User: The target is a bacterial acylphosphatase: MITRFRLHIQGKVQGVFYRKSAQIHALSLNLKGWVRNLPDGSVEAEIEGDPEACQAMIQWCRQGPPMAQIRDVAVEEIPVCGDTQFIVRK

The starting binder is a nanobody: EVQLQASGGGLVQAGGSLRLSCAASGRTFSILMIAWFRQAPGKEREFVTAIDWLGGSTSYTDSVKGRFTISRDNAKNTVYLEMNSLKPEDTAVYYCATARRWSFDEVRSGSLKYYWGQGTQVTVSS

Folding the sequences together gives this model.
Amino acid sequence: MITRFRLHIQGKVQGVFYRKSAQIHALSLNLKGWVRNLPDGSVEAEIEGDPEACQAMIQWCRQGPPMAQIRDVAVEEIPVCGDTQFIVRK
Amino acid sequence: EVQLQASGGGLVQAGGSLRLSCAASGRTFSILMIAWFRQAPGKEREFVTAIDWLGGSTSYTDSVKGRFTISRDNAKNTVYLEMNSLKPEDTAVYYCATARRWSFDEVRSGSLKYYWGQGTQVTVSS
């Protein structure tokens, strides 16, 4: 079974290696999708894969890398898309 | 469509305890959170507590901290609200709700589109 989620991560999350760290972690969980910075200083991601792996990734996103300060993470289940990679997107 | 059913209400004396249940059924997206709200007569529905289904993180309104405990049983698709040290001010219809998109900030601010269950009456006598 494959699930997909959209994440919106707010806090001190840009300029702290969030996107690269997220990519590394998602790949370790065999997840597909993408992560990007938004103009308002937040981070947006979509993650796709096994439901338990998605759950682990969402919990990681609430922590982030050491220099990040996470204020809030919004989570939404969305339709599966069929991504084959996990990329950092502009 | 998701259906939520709150149950376990009743009449109890001040200082007493009750356990409410919220069972989810019907067609669903994955349930990512369950929140409890309450509505006293003549008042607007207010946030009580919520649980993050994934990690089990919780949030409580200040007036219930230390007295109420929210928990989950993922196998039964059910959330519980243990209410201890009940006060007459806790008298209300209690509702459970879920949302397709959520965060703890959004739950507290009331900015979510909720799917509501039927309520269960809790009455605390002095």

Where do they meet?

Model: Mainly along the target strand from Asp72 to Glu77 and the helix bearing Gln55, Gln59 and Arg62. The binder's CDR3 follows the strand, CDR2 faces the helix, and CDR1 reaches target Phe5, Val75 and Glu77. Numbering runs sequentially along each chain, without an antibody scheme. Every structure and binding effect here is computed rather than measured.

User: The binder's Arg101, in CDR3, rests against target Glu76. Is Arg101Tyr a predicted gain or loss?

Model: Seemingly a large loss. The mutant has no reliable modelled pose, so its contacts are unknown. Removing a positive charge beside an acidic residue may be the trouble.

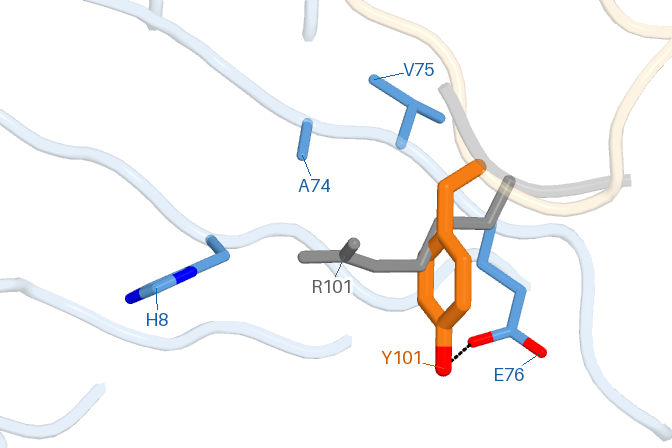
Arg101Tyr beside target His8, Ala74, Val75 and Glu76, with the old side chain gray, the new one orange and target residues blue. Here and below, any dashes link polar atoms that lie close in one sampled model; the text goes by what most predictions agree on, which may be fewer bonds.

User: Gly55 in CDR2 only grazes target Gln59. Could Gly55Asn cost the binder some grip?

Model: No, the predicted grip stays about as before. The asparagine just brushes target Gln59 and Arg62. Elsewhere, binder Arg27 and Phe29 gain contacts while Ser30 and Asp52 each lose a hydrogen bond, perhaps an even trade. The starting design remains the parent, the best so far, on which the next mutant is built.

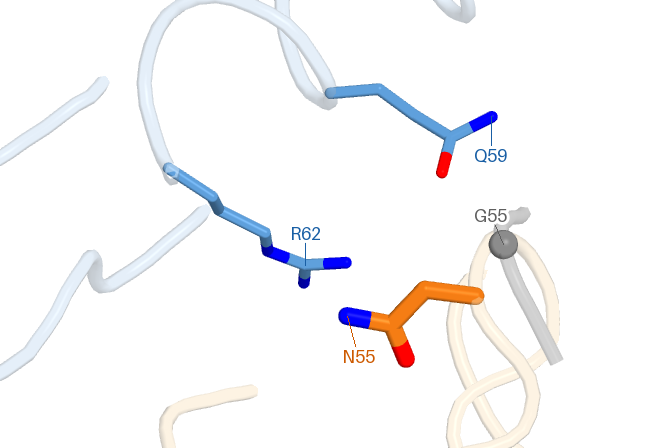
Gly55Asn beside target Gln59 and Arg62.

User: In CDR3, Arg100 lightly touches target Val75, Glu76 and Glu77, and Phe104 skims target Asp72. Would Gly55Asn/Arg100His/Phe104Trp count as affinity-maturing?

Model: Yes, it matures predicted affinity, and all three substitutions enter the parent. His100 makes a backbone-to-backbone hydrogen bond with target Glu77, Trp104 gains a backbone hydrogen bond to target Asp72, and Asn55 stays peripheral. In CDR1, Arg27 forms a salt bridge with target Glu77 and Phe29 settles on target Met1 and Thr3, though Ser30 and Asp52 again lose a hydrogen bond each. Gly55Asn alone was neutral, so better pairing of CDR3 with the strand is a plausible cause, but no single substitution can take the credit.

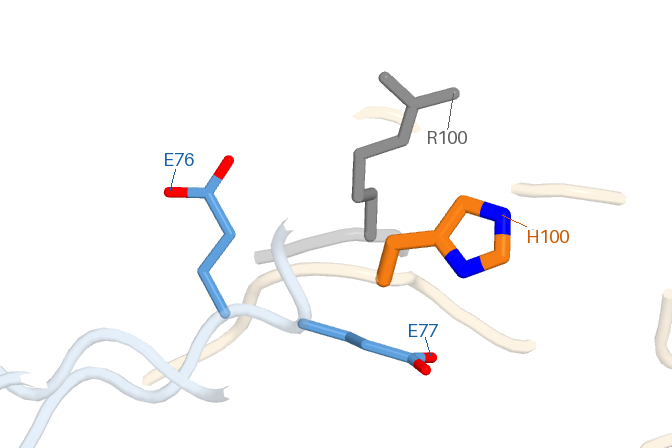
Arg100His beside target Glu76 and Glu77.

User: The binder's Phe29 lies against target Met1, Thr3 and Pro51, with a backbone hydrogen bond to target Gln55. Is Phe29Ala expected to keep, gain or lose binding?

Model: Likely to lose binding. Alanine retains only the Met1 contact, presumably because a methyl group cannot span the patch that the ring covers.

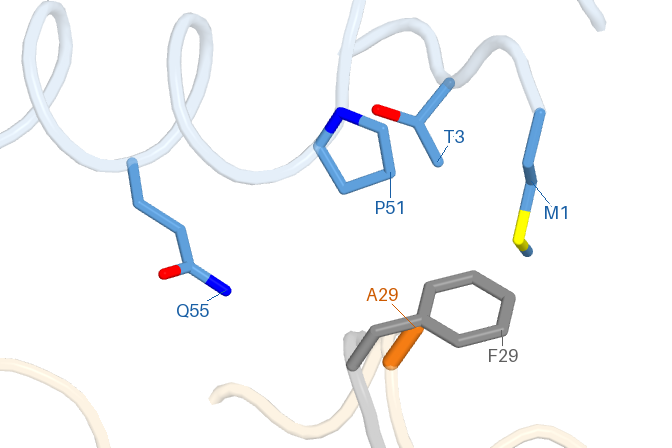
Phe29Ala beside target Met1, Thr3, Pro51 and Gln55.

User: Trp102 in CDR3 pairs its backbone with that of target Val75. Does Trp102Phe come out as a gain or a loss?

Model: A large predicted gain, and it is carried forward. Phenylalanine keeps the same backbone hydrogen bond, so the contacts don't explain the improvement. The smaller ring may simply fit more comfortably.

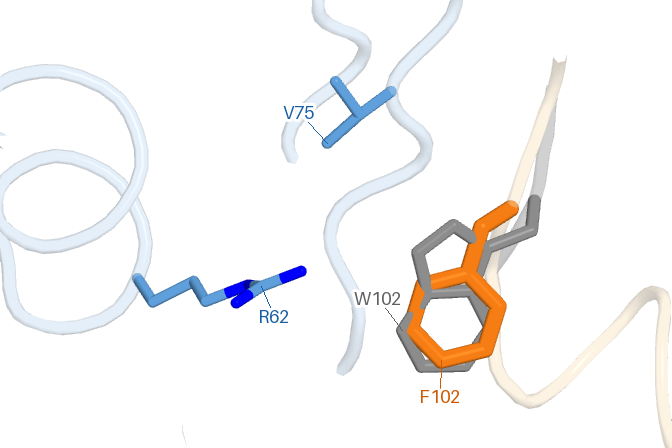
Trp102Phe beside target Arg62 and Val75.

User: The binder's Asn55 hardly touches target Gln59 and Arg62. Could Asn55Arg weaken its hold?

Model: Yes, the modelled hold loosens sharply. Arginine makes the same faint contacts, which give no explanation, though a positive charge near target Arg62 could be repelled.

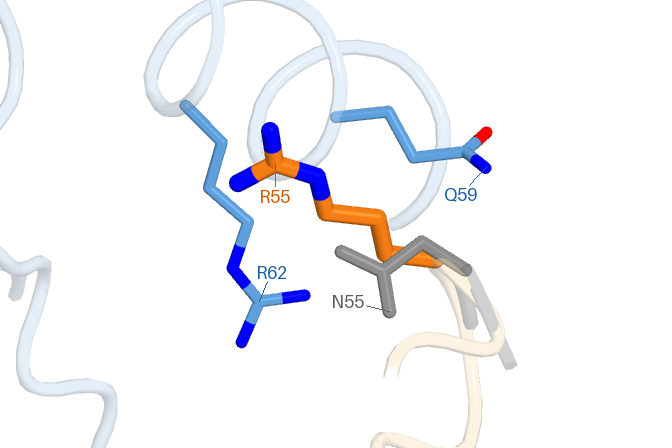
Asn55Arg beside target Gln59 and Arg62.

User: At that same lightly engaged position, would Asn55Trp mature affinity?

Model: No, computed affinity stays roughly flat, and the parent keeps Asn55. Tryptophan lies against target Gln59, Arg62 and Gln63, and binder Asp52 presses closer to Arg62. However, binder His100 loses its backbone bond to target Glu77, and Asp105 its packing on target Asp72. Gains on the helix may be offset along the strand.

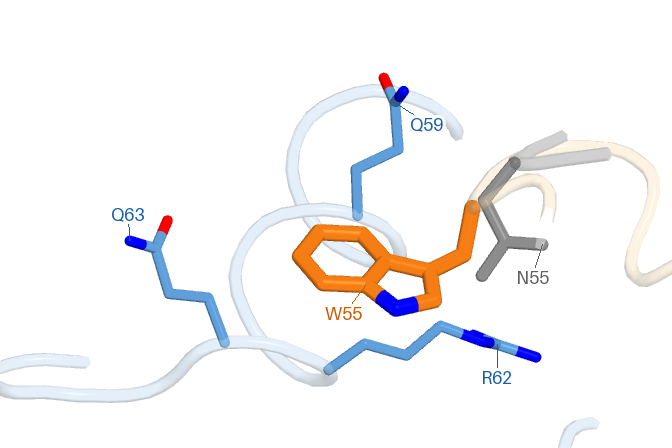
Asn55Trp beside target Gln59, Arg62 and Gln63.

User: Next to the loosely placed Asn55, binder Asp52 forms a salt bridge with target Arg62. In CDR3, Asp105 bridges to target Arg71, and has packing and a backbone hydrogen bond with target Asp72 despite their like charges. Should Asp52Glu/Asn55Leu/Asp105Gly keep, gain or lose binding?

Model: It is expected to lose a great deal. Glu52 preserves the bridge and Leu55 leans on target Gln59 and Arg62, but Gly105 gives up the Arg71 bridge and scarcely reaches Asp72. Binder Phe29 and Trp104 also lose backbone hydrogen bonds, and Leu54 slips off target Ile58. Unfastening this end of CDR3 could explain the drop, although the three substitutions cannot be separated.

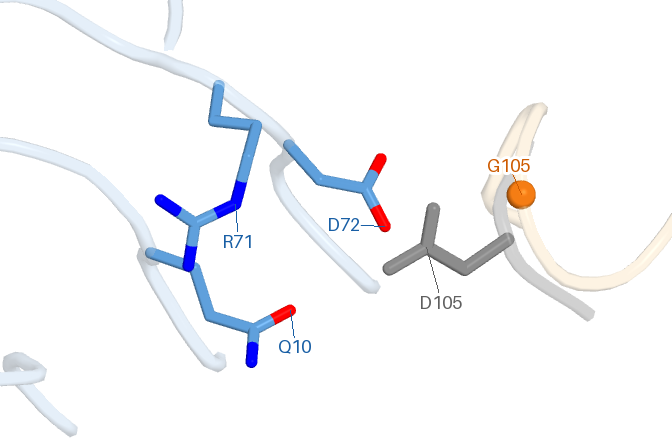
Asp105Gly beside target Gln10, Arg71 and Asp72.

User: Ser103 in CDR3 sits against target Ala74. With binder Asp52 still bridging and Asn55 still marginal, is Asp52Glu/Asn55Ser/Ser103Asp a gain or a loss?

Model: By prediction, a heavy loss. Glu52 holds target Arg62, and Ser55 only brushes target Gln59. Asp103 stays on Ala74 but brings a negative charge close to target Asp72. Binder Trp104 and Asp105 lose their backbone bonds to that residue, and the Arg71 bridge goes too. Repulsion is a reasonable suspect, but Asp52Glu appears in both of these triple mutants and may contribute.

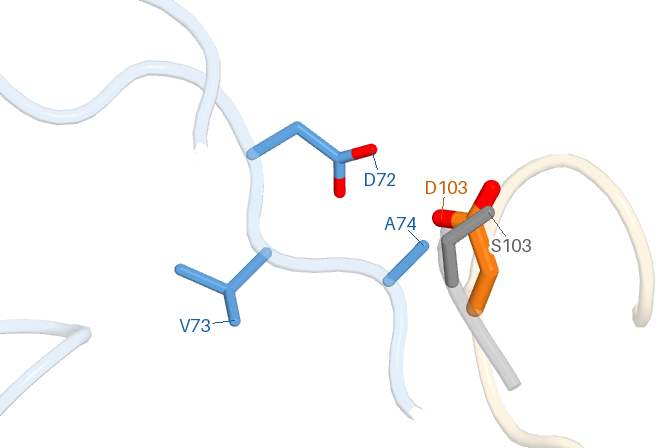
Ser103Asp beside target Asp72, Val73 and Ala74.

User: Leu54 in CDR2 nestles against target Gln55, Ile58 and Gln59, with a backbone hydrogen bond to Gln59. Could Leu54Met cost some grip?

Model: Yes, the predicted grip loosens. Methionine still meets target Gln55 and Ile58 but loses both the packing and the hydrogen bond at Gln59. Its longer chain may seat the loop less well on the helix.

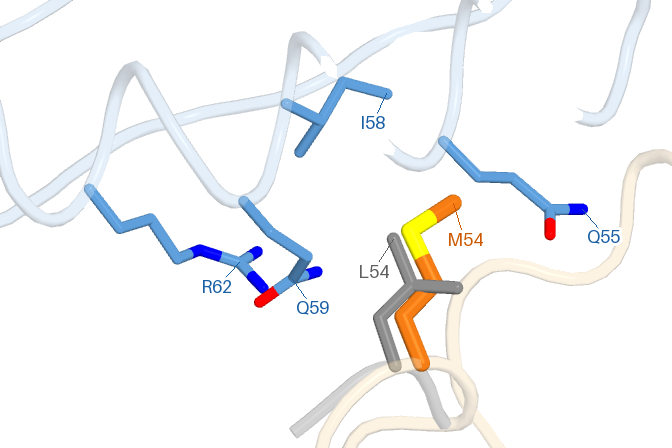
Leu54Met beside target Gln55, Ile58, Gln59 and Arg62.

User: In the current parent, Arg101 both rests on target Glu76 and forms a salt bridge with it. Would Arg101Gly be affinity-maturing?

Model: No, it erodes modelled affinity. Glycine merely skims target Val75 and Glu76, and binder Trp104 loses its backbone bond to target Asp72. The missing charge pair probably matters, and a more flexible loop may add to the cost.

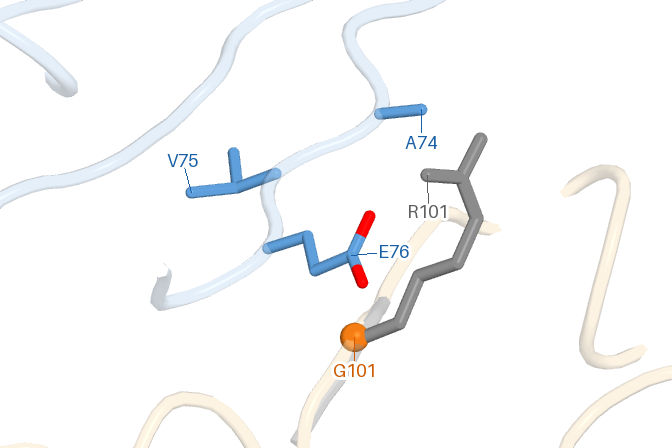
Arg101Gly beside target Ala74, Val75 and Glu76.

User: The binder's Trp104 has that backbone hydrogen bond to target Asp72. Is Trp104Asn expected to keep, gain or lose binding?

Model: Likely to lose it in part. Asparagine makes the same bond, so the contacts leave this unexplained. The large ring might help support the shape of CDR3.

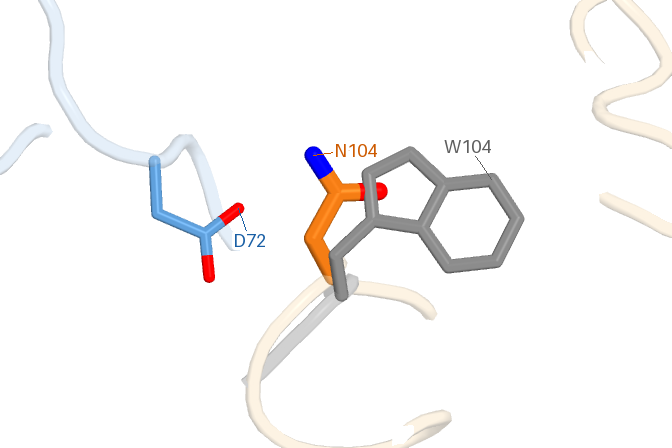
Trp104Asn beside target Asp72.

User: Back to binder Leu54, which lies on target Gln55, Ile58 and Gln59. Is Leu54Ser a gain or a loss?

Model: Seemingly a gain, and Ser54 joins the parent. Serine still contacts target Ile58 and Gln59, gives up Gln55 and the backbone bond to Gln59, and adds a hydrogen bond to target Arg62. Binder Asp52 now also packs against Arg62, while Ile31 takes over from Phe29 in making a backbone bond to target Gln55. A small polar side chain appears to suit this largely polar helix face better than leucine or methionine.

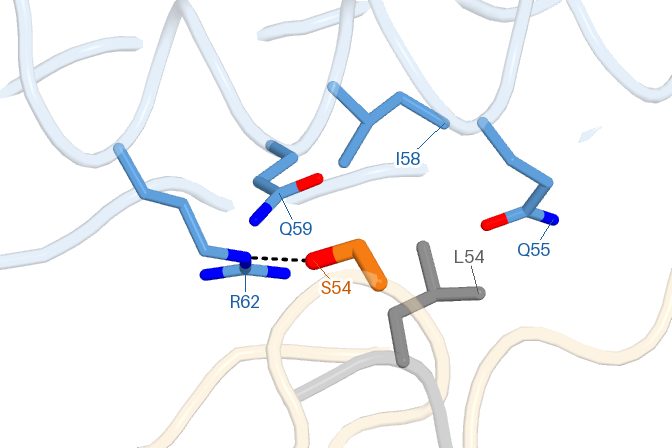
Leu54Ser beside target Gln55, Ile58, Gln59 and Arg62.

User: So binder Asp52 has both packing and a salt bridge with target Arg62. Could Asp52Tyr loosen the grip?

Model: Yes, considerably, according to the prediction. Tyrosine lies against Arg62 but cannot form the salt bridge, and binder Ser54 loses its hydrogen bond to Arg62 and its contact with target Gln59. The aspartate seems to support a small polar network that a neutral ring disrupts.

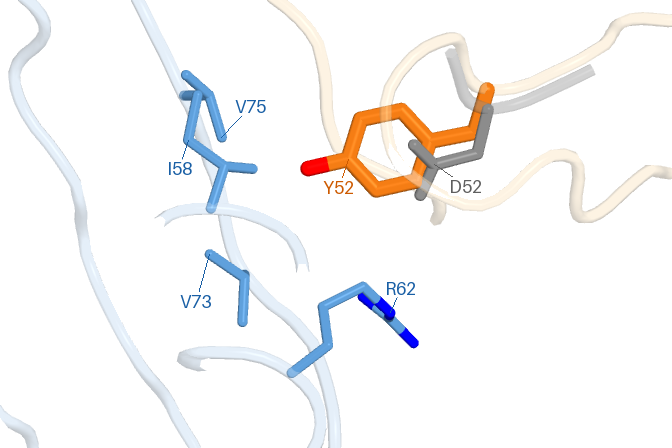
Asp52Tyr beside target Ile58, Arg62, Val73 and Val75.

User: In CDR1, Phe29 covers target Met1, Thr3 and Pro51, and Leu32 rests on target Phe5 and Val75, while binder Asp52 holds target Arg62. Would Phe29Ile/Leu32Tyr/Asp52Ser mature affinity?

Model: No, predicted affinity falls steeply, and the pose is too uncertain to read contacts from. The mutant alters two packing residues and removes a salt-bridging charge at once, so any of these could be responsible.

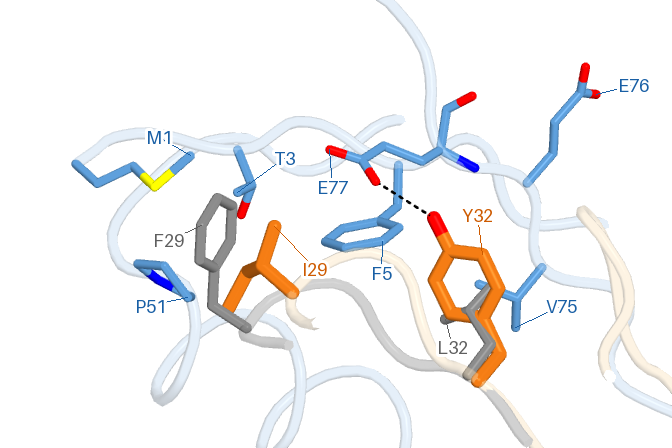
Leu32Tyr and Phe29Ile beside target Met1, Thr3, Phe5, Pro51, Val75, Glu76 and Glu77.

User: The binder's Arg101 still has its packing and salt bridge with target Glu76. On this parent, should Arg101Tyr keep, gain or lose binding?

Model: It is likely to lose much binding, as it did on the starting design. This time the contacts can be read: tyrosine lies on target Ala74 and Glu76, with no salt bridge. Together with the glycine mutant, this suggests that the position needs positive charge, for which bulk is no replacement.

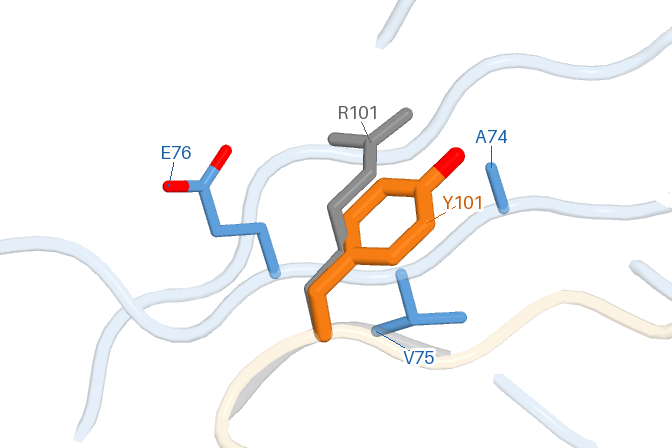
Arg101Tyr beside target Ala74, Val75 and Glu76.

User: Which design is best overall?

Model: The one carrying Leu54Ser/Gly55Asn/Arg100His/Trp102Phe/Phe104Trp. It is predicted to bind far better than the start, with a confidently modelled interface.

Its sequence is: EVQLQASGGGLVQAGGSLRLSCAASGRTFSILMIAWFRQAPGKEREFVTAIDWSNGSTSYTDSVKGRFTISRDNAKNTVYLEMNSLKPEDTAVYYCATAHRFSWDEVRSGSLKYYWGQGTQVTVSS

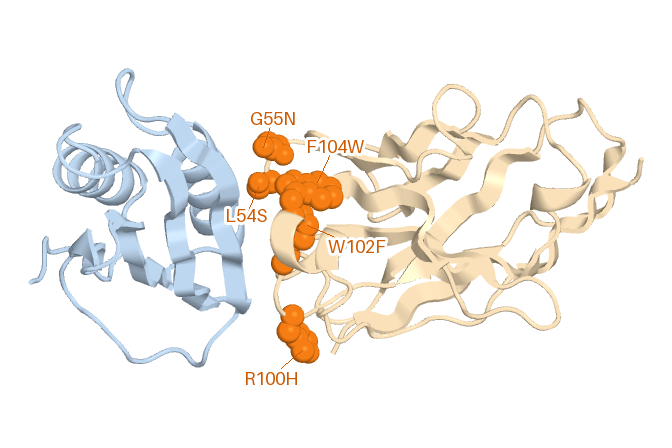
The whole final complex, with the target pale blue, the binder pale orange and the side chains that differ from the start as orange spheres.

User: What does this target want from a binder?

Model: The predictions favor a CDR3 fastened along the target strand by backbone hydrogen bonds, from binder His100 to Glu77, Phe102 to Val75, and Trp104 and Asp105 to Asp72. Phenylalanine is preferred over tryptophan at binder position 102, and tryptophan over asparagine at 104. Opposite charges flank that pairing, with binder Arg101 on target Glu76, Arg27 on Glu77 and Asp105 on Arg71.

On the helix, they favor an aspartate at binder position 52 and a small polar serine at 54, both engaging target Arg62. Binder position 55 accepts glycine, asparagine or tryptophan about equally. In CDR1, the model favors a ring over alanine at 29 to cover target Met1, Thr3 and Pro51, and Leu32 supplies hydrophobic packing on target Phe5 and Val75.

They argue against removing the charge at binder position 101, and against tyrosine at 52, methionine at 54 or arginine at 55. An acid at 103, glycine at 105 and glutamate at 52 also look risky, though each appears only alongside other substitutions.